A proline stands out in one of the target's loops, flanked by a lysine and an alanine, at a site that also takes in strand valines and a mix of aromatic and charged helix residues. The target is a winged helix-turn-helix transcriptional regulator from Blautia, or possibly one domain of it, and the binder is a 76-residue minibinder.

Target sequence: MSNRKTEVVCPLIFANRIIGGKWKMRILWHIIHGENRFGILKKCIPEISEKVLYTNLRELEEEGILHKEVVKEQKPAIVFYHLNEEYMEIKEILCAICKLAKRHADKNGEPIQEDTYQKVRYCTEGPDCV

Starting binder: PKLNVKLKKLSDEDDDSLLVVIEVNGDYDYHIDSEDEEEVLEKLKEFFEEKQAKQILKGFKKLLKSGKKSITFYVN

Structure prediction before any mutation:
Amino acid sequence: MSNRKTEVVCPLIFANRIIGGKWKMRILWHIIHGENRFGILKKCIPEISEKVLYTNLRELEEEGILHKEVVKEQKPAIVFYHLNEEYMEIKEILCAICKLAKRHADKNGEPIQEDTYQKVRYCTEGPDCV
Amino acid sequence: PKLNVKLKKLSDEDDDSLLVVIEVNGDYDYHIDSEDEEEVLEKLKEFFEEKQAKQILKGFKKLLKSGKKSITFYVN
């Protein structure tokens, strides 16, 4: 039965708030690799709508996964999204997920396609992720 | 410095909540998600000079009144 905030649930249910849904893993991957302004993210993931991108970023920020850095030394200010320090292991988790997904796709003959606007490749090209 | 500003109301399939993106010289890193003028102005002042923030607020109010999906203007 549903309970207050103190009821114990499976940790993987909480994982959905971090990396769940259609977009969060791709958003986090790009942020971790320096593609971390809203406009750049939209270019990296062109099929996401601007409203859905905004909503996902807000959710990640509200959960404490991301924070905004506002560079106020100039106007208009530059706004960056950053992964909060206590979640830095997400990079290694996403790298492992990419490698697993690549092996699965190869086994099934499914093509892997990189995002169209990018400075960073998925972790499919070596033992270490960049 | 003069800014070329476009305010664009974003719509999505099942979401009627207000979201306006602020495009500045081709960059669209800023958003308005409230109709509370004081809250909007304070958030805009985080990103813009106060004079510019007030002009953007004026444009936002005009956009909402007009029923149009976007409005483009210059601010100083």

All structures and binding outcomes here are computed predictions rather than measurements.

At the start, the binder's Leu3, Tyr30 and Phe48 gather around that proline, the target's Pro76, while the binder's Phe47 rests against target Val70, Ala77 and Val79. Binder Leu19 and His31 meet the target's Tyr54. Salt bridges link binder Lys8, Asp15 and Asp29 to target Glu50, Lys51 and Arg37, respectively. Each change is made to the binder and judged against the current lead, initially this starting design.

## Trial 1: position 47

Phe47Tyr outperforms the starting design in silico and becomes the current lead. This residue in the binder's first helix still lies against target Val70 and Val79 and keeps its main-chain hydrogen bond with Ala77, though it no longer nestles against that alanine. Elsewhere, binder Asp12 leaves target Lys51, and a close approach of like charges between binder Glu23 and target Glu50 disappears. The retained ring suits the nonpolar valines, but the added hydroxyl shows no new bond that would explain the gain.

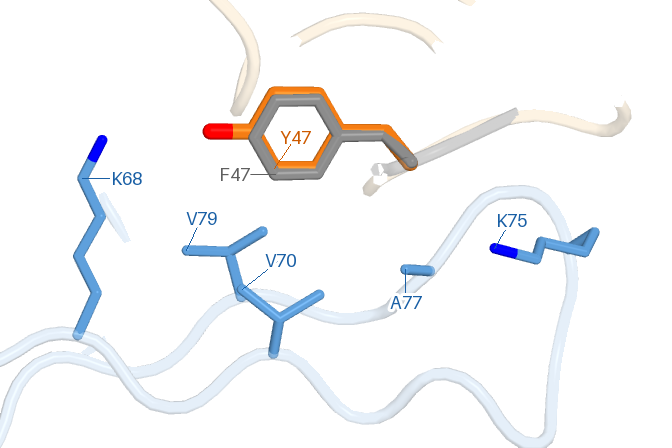
Phe47Tyr near target Val70, Ala77 and Val79, with the old side chain gray, the new one orange and target residues blue. Dashes in these pictures mark polar contacts in a single prediction; the text counts only contacts that most of the models share.

## Trial 2: position 2

Lys2Ser leaves predicted binding about the same and is not kept. Neither residue makes lasting contact with the target from this loop, so the positive charge appears dispensable.

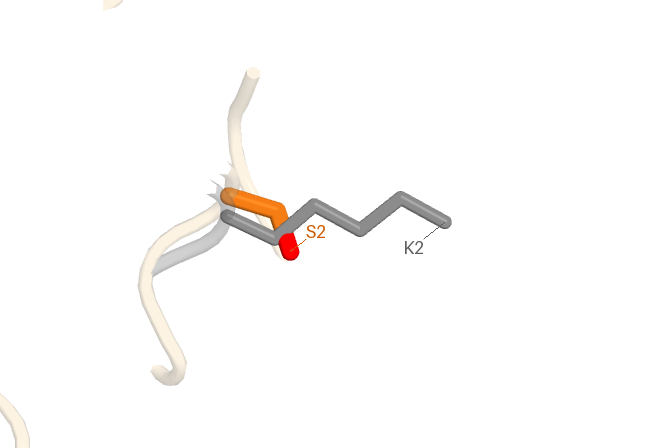
Lys2Ser, with no target residue close enough to draw.

## Trial 3: position 4

With Asn4Phe, the design performs much like the current lead in silico, and Asn4 stays. This first-strand position is off the interface before and after. A binder loop does rearrange: Tyr28 trades target Phe38, Gly39 and Lys42 for Arg37, while Asp29 settles against target Phe38 and nears the like charge of Glu50. These shifts have no clear net effect.

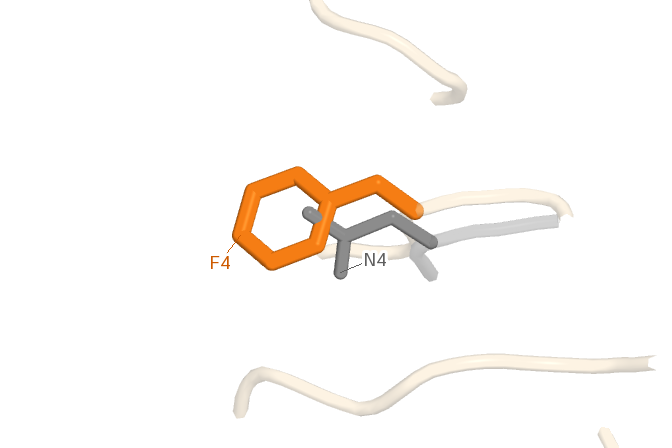
Asn4Phe, with no target residue within drawing range.

## Trial 4: position 48

Phe48Trp is predicted to diminish binding sharply and is dropped. Both rings sit against target Pro76 from a binder loop. Binder Lys45 loses its backbone hydrogen bond to target Lys75, while binder Asp29 gains a hydrogen bond to the backbone of target Phe38 and binder Tyr47 returns to target Ala77. Aromatic rings generally pair well with proline, so the larger, more polar indole may simply fit this spot poorly.

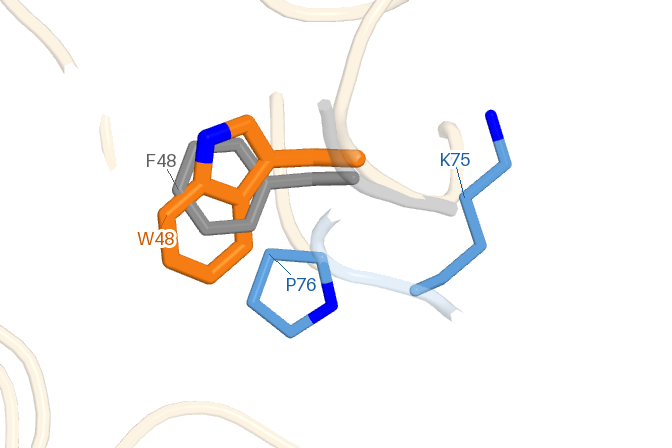
Phe48Trp beside target Lys75 and Pro76.

## Trial 5: positions 19 and 47

Leu19Met/Tyr47Lys underperforms the current lead by a wide margin in silico and is discarded. The model cannot place this binder reliably, so there are no new contacts to read. Previously, Leu19 reached from a loop to target Lys51 and Tyr54, and Tyr47 covered target Val70 and Val79. A charge may be unwelcome on those valines, especially near the target's Lys68, but the flexible methionine could also be responsible.

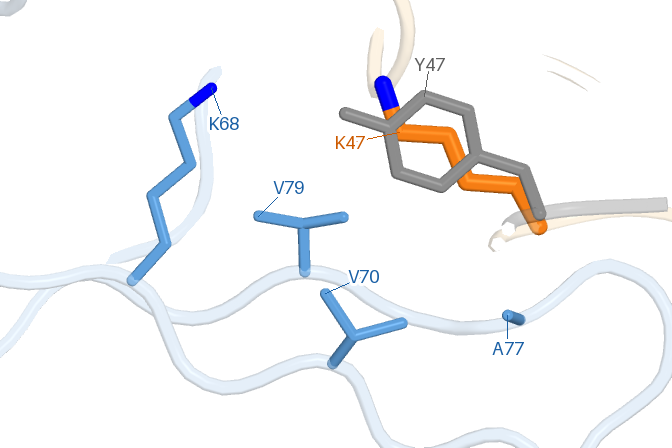
Tyr47Lys with target Lys68, Val70, Ala77 and Val79.

## Trial 6: positions 5 and 28

Val5Ile/Tyr28Pro is predicted to boost binding, and both changes enter the current lead. Position 5, in the first strand, stays clear of the target. In its loop, Tyr28 had spread across target Phe38, Gly39, Lys42 and Glu50, whereas Pro28 meets only Gly39. Binder Asp12 regains target Lys51, binder Glu23 again approaches target Glu50, and binder Tyr30 slips off target Pro76.

Proline might stiffen the loop, or isoleucine might fill out the binder's own fold. The contacts do not account for the gain, and neither change can be credited alone.

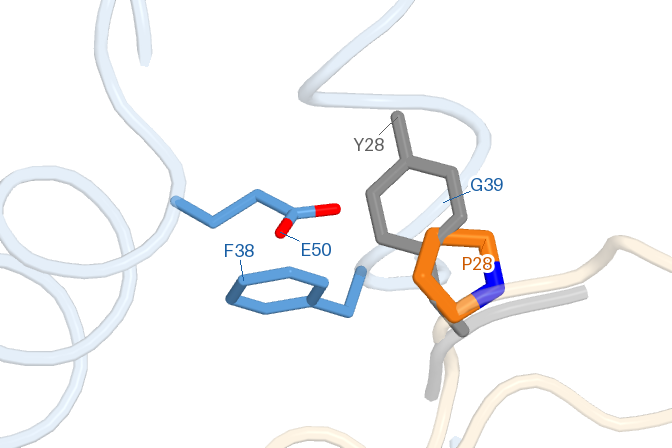
Tyr28Pro near target Phe38, Gly39 and Glu50, with the old binder laid onto the new pose.

## Trial 7: position 49

Glu49Thr makes no appreciable difference to predicted binding, so the glutamate remains. Either side chain leans on target Lys75 from a binder loop. The glutamate had no salt bridge with that lysine, which may be why its charge is not missed.

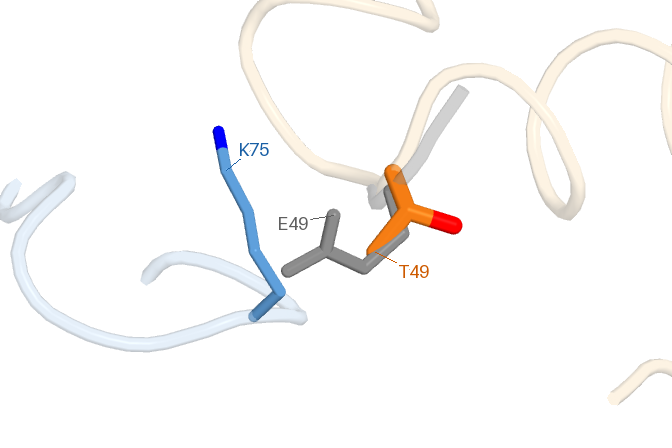
Glu49Thr next to target Lys75.

## Trial 8: position 2

Lys2Ser, now made on the lead carrying Ile5 and Pro28, again comes out level in silico and is set aside. As before, neither side chain engages the target.

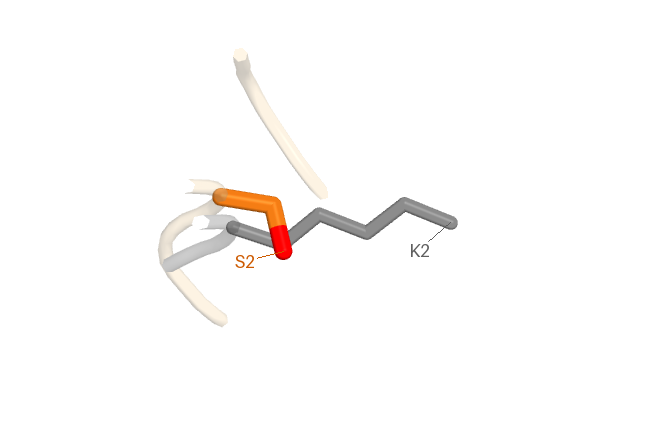
Lys2Ser, with no target residue near enough to show.

## Trial 9: positions 8 and 46

Predicted binding holds roughly steady with Lys8Ala/Glu46Asp, and the current lead stands. Alanine in the first strand gives up the salt bridge to target Glu50. In the first helix, Asp46 keeps the glutamate's contact with target Lys72 and its backbone hydrogen bond to Lys75, and adds a salt bridge to Lys72. Binder Asp15 also forms one with target Lys51. Gains and losses may cancel, or these charge pairs may each be worth little.

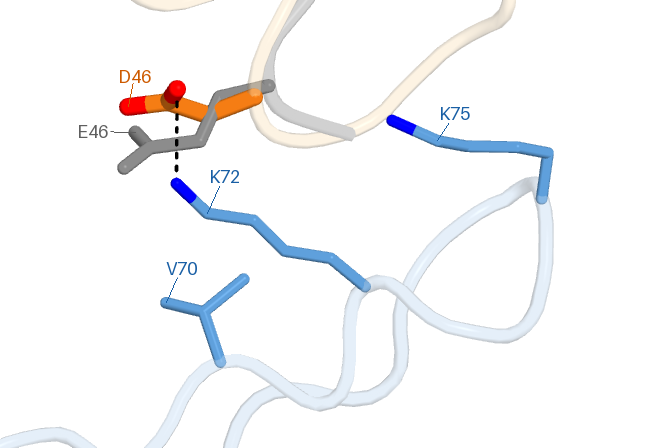
Glu46Asp among target Val70, Lys72 and Lys75.

## Trial 10: position 49

Glu49Leu neither outperforms nor underperforms the current lead in silico and is not adopted. Leucine touches target Lys75 as glutamate did, plausibly along the lysine's hydrocarbon stem. With acidic, small polar and nonpolar residues faring alike, this position appears permissive.

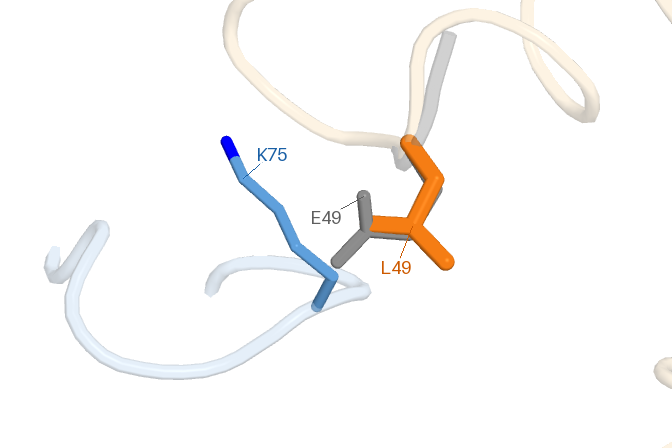
Glu49Leu alongside target Lys75.

## Trial 11: position 75

Val75Ile has little effect on predicted binding and is left out. This position in the binder's fourth strand lies away from the target with either residue. Binder Lys45 loses its backbone hydrogen bond to target Lys75 at no evident cost, so the same loss is unlikely to explain the Phe48Trp result by itself.

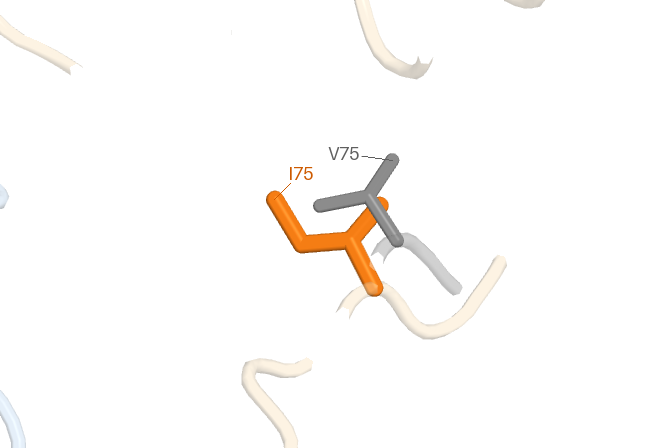
Binder Val75Ile, with no target residue close enough to appear.

## Trial 12: position 30

The Tyr30Phe design is on a par with the current lead in silico, and tyrosine is retained. From the third strand, Tyr30 hydrogen-bonds to the backbone of target Ala77 and touches Val79. Phenylalanine forfeits that bond but lies against target Pro76, Ala77 and Val79, and binder Tyr47 also gains contact with Ala77. Broader nonpolar contact may compensate for the missing hydroxyl.

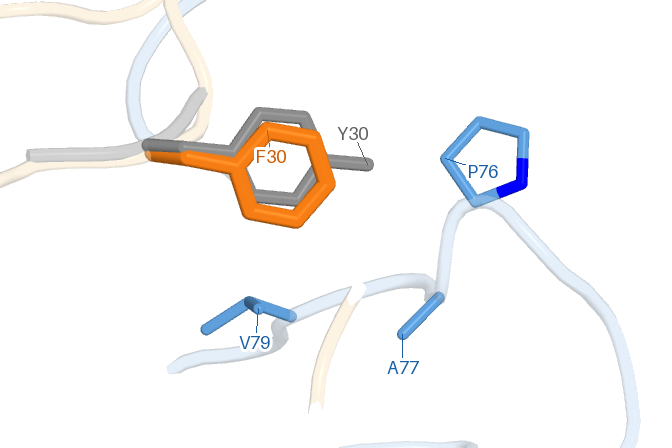
Tyr30Phe facing target Pro76, Ala77 and Val79.

## Trial 13: positions 30 and 46

Tyr30Trp/Glu46Arg brings no clear shift in predicted binding, and neither change is kept. Trp30 preserves a hydrogen bond to the backbone of target Ala77 and exchanges Val79 for Pro76. Arg46 only grazes target Val70, Lys72, Lys75 and Ala77, losing the glutamate's firmer contact with Lys72 and backbone bond to Lys75, as might be expected of a positive charge among lysines.

Binder Val24 replaces Leu3 at target Pro76, binder Tyr47 picks up target Ala77, and binder Lys45 releases target Lys75. The interface seems to absorb this reshuffle, though one change could be masking the other.

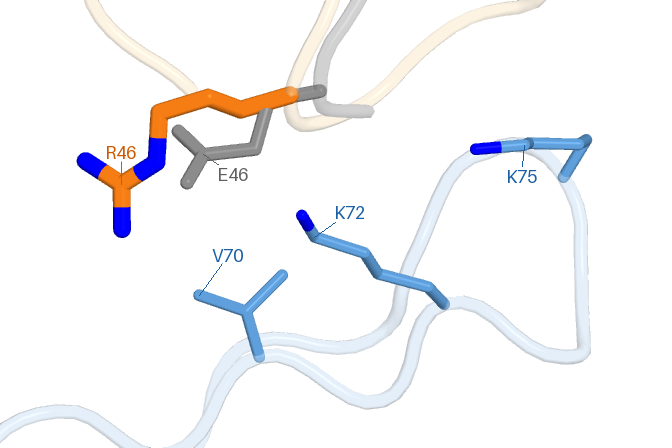
Glu46Arg near target Val70, Lys72 and Lys75.

## Trial 14: position 47

Tyr47Val roughly matches the current lead in silico and is not carried forward. The shorter side chain leaves target Val70 and Val79 for Pro76 and Ala77, and binder Lys45 loses its backbone bond to target Lys75. The main-chain hydrogen bond between position 47 and target Ala77 survives. A ring therefore seems optional here, perhaps because valine keeps that bond and finds other nonpolar partners.

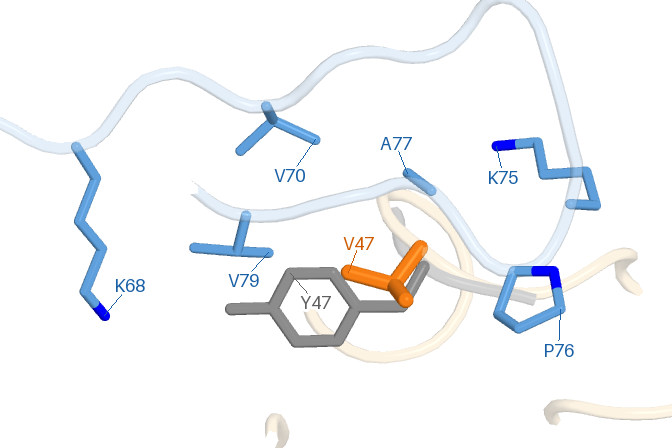
Tyr47Val with target Val70, Pro76, Ala77 and Val79 among the surrounding residues.

## Trial 15: position 21

Val21Gly outperforms the current lead in silico and takes its place. Valine in the second strand had pressed against target Glu50, which glycine scarcely reaches, and binder His31 now hydrogen-bonds to that glutamate. Binder Asp15 exchanges its backbone hydrogen bond and close fit with target Lys51 for a salt bridge, while binder Asp12 leaves the lysine. Removing a nonpolar side chain from beside the carboxylate plausibly gives it room to reach a polar partner.

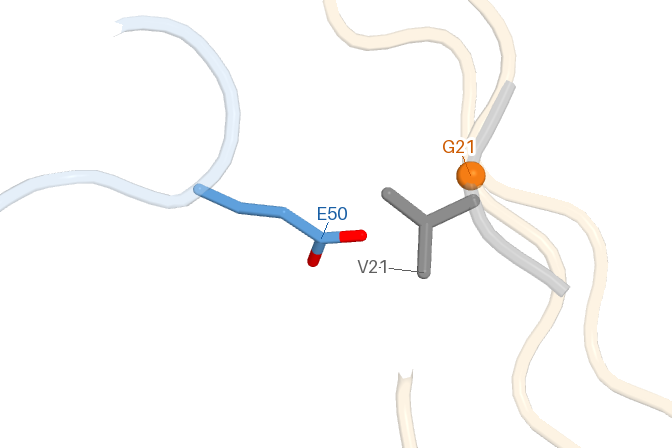
Val21Gly opposite target Glu50.

## Trial 16: position 46

Predicted binding is essentially unchanged by Glu46Gln, so Glu46 stays. Glutamine keeps the backbone hydrogen bond to target Lys75 but loses the glutamate's contacts with Val70 and Lys72. Made alone, this change suggests that neither those contacts nor the negative charge contributes much.

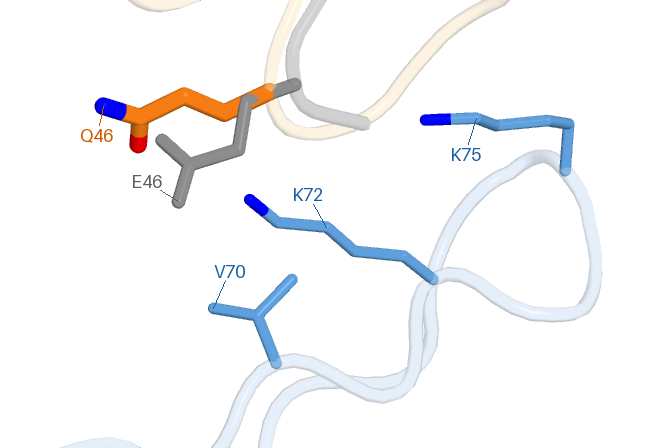
Glu46Gln beside target Val70, Lys72 and Lys75.

## Trial 17: position 48

Phe48Tyr is predicted to diminish binding, and phenylalanine is kept. Tyrosine still rests on target Pro76, and no altered contact explains the decline. Since tryptophan also underperformed in silico, the likeliest inference is that this position has little tolerance for added bulk or polarity.

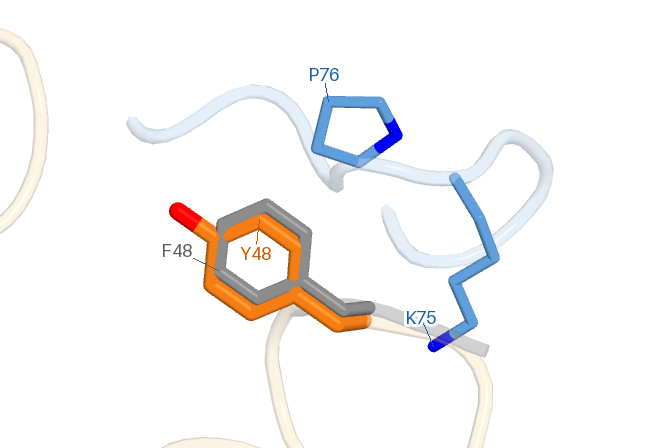
Phe48Tyr by target Lys75 and Pro76.

## The resulting design

The best design overall is the lead from trial 15, carrying Val5Ile/Val21Gly/Tyr28Pro/Phe47Tyr. It far outperforms the starting binder in silico, and its interface is modelled with confidence.

Final binder: PKLNIKLKKLSDEDDDSLLVGIEVNGDPDYHIDSEDEEEVLEKLKEYFEEKQAKQILKGFKKLLKSGKKSITFYVN

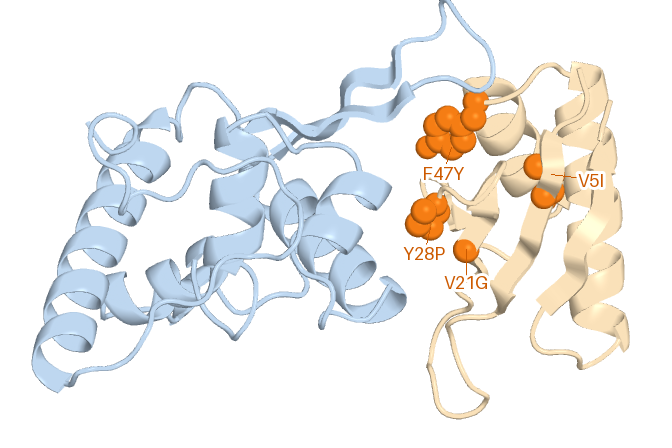
The whole final complex, with the target pale blue, the binder pale orange and side chains that differ from the start as orange spheres.

Around the target's Pro76, the predictions favor phenylalanine at binder position 48 and disfavor tyrosine or tryptophan there. Next door, they favor an uncharged residue at 47 that offers nonpolar contact and bonds through its main chain to target Ala77. Tyrosine outperforms phenylalanine in silico, and valine holds level with tyrosine. Lysine at 47 together with methionine at 19 is a combination to avoid. Binder position 30 accepts the aromatic rings tried, tryptophan only as part of a pair, while 46 and 49 show little side-chain preference.

At the target's helices, the predictions favor glycine over valine at binder position 21, apparently leaving target Glu50 free to bond with binder His31. They also favor Pro28, against target Gly39, in combination with Ile5. The final model retains binder Leu19, His31 and Asp33 around target Tyr54, and salt bridges from binder Lys8, Asp15 and Asp29 to target Glu50, Lys51 and Arg37, though none of these residues was tested alone. Overall, the predictions favor a close nonpolar fit around the target's proline loop and room for polar pairing at its Glu50.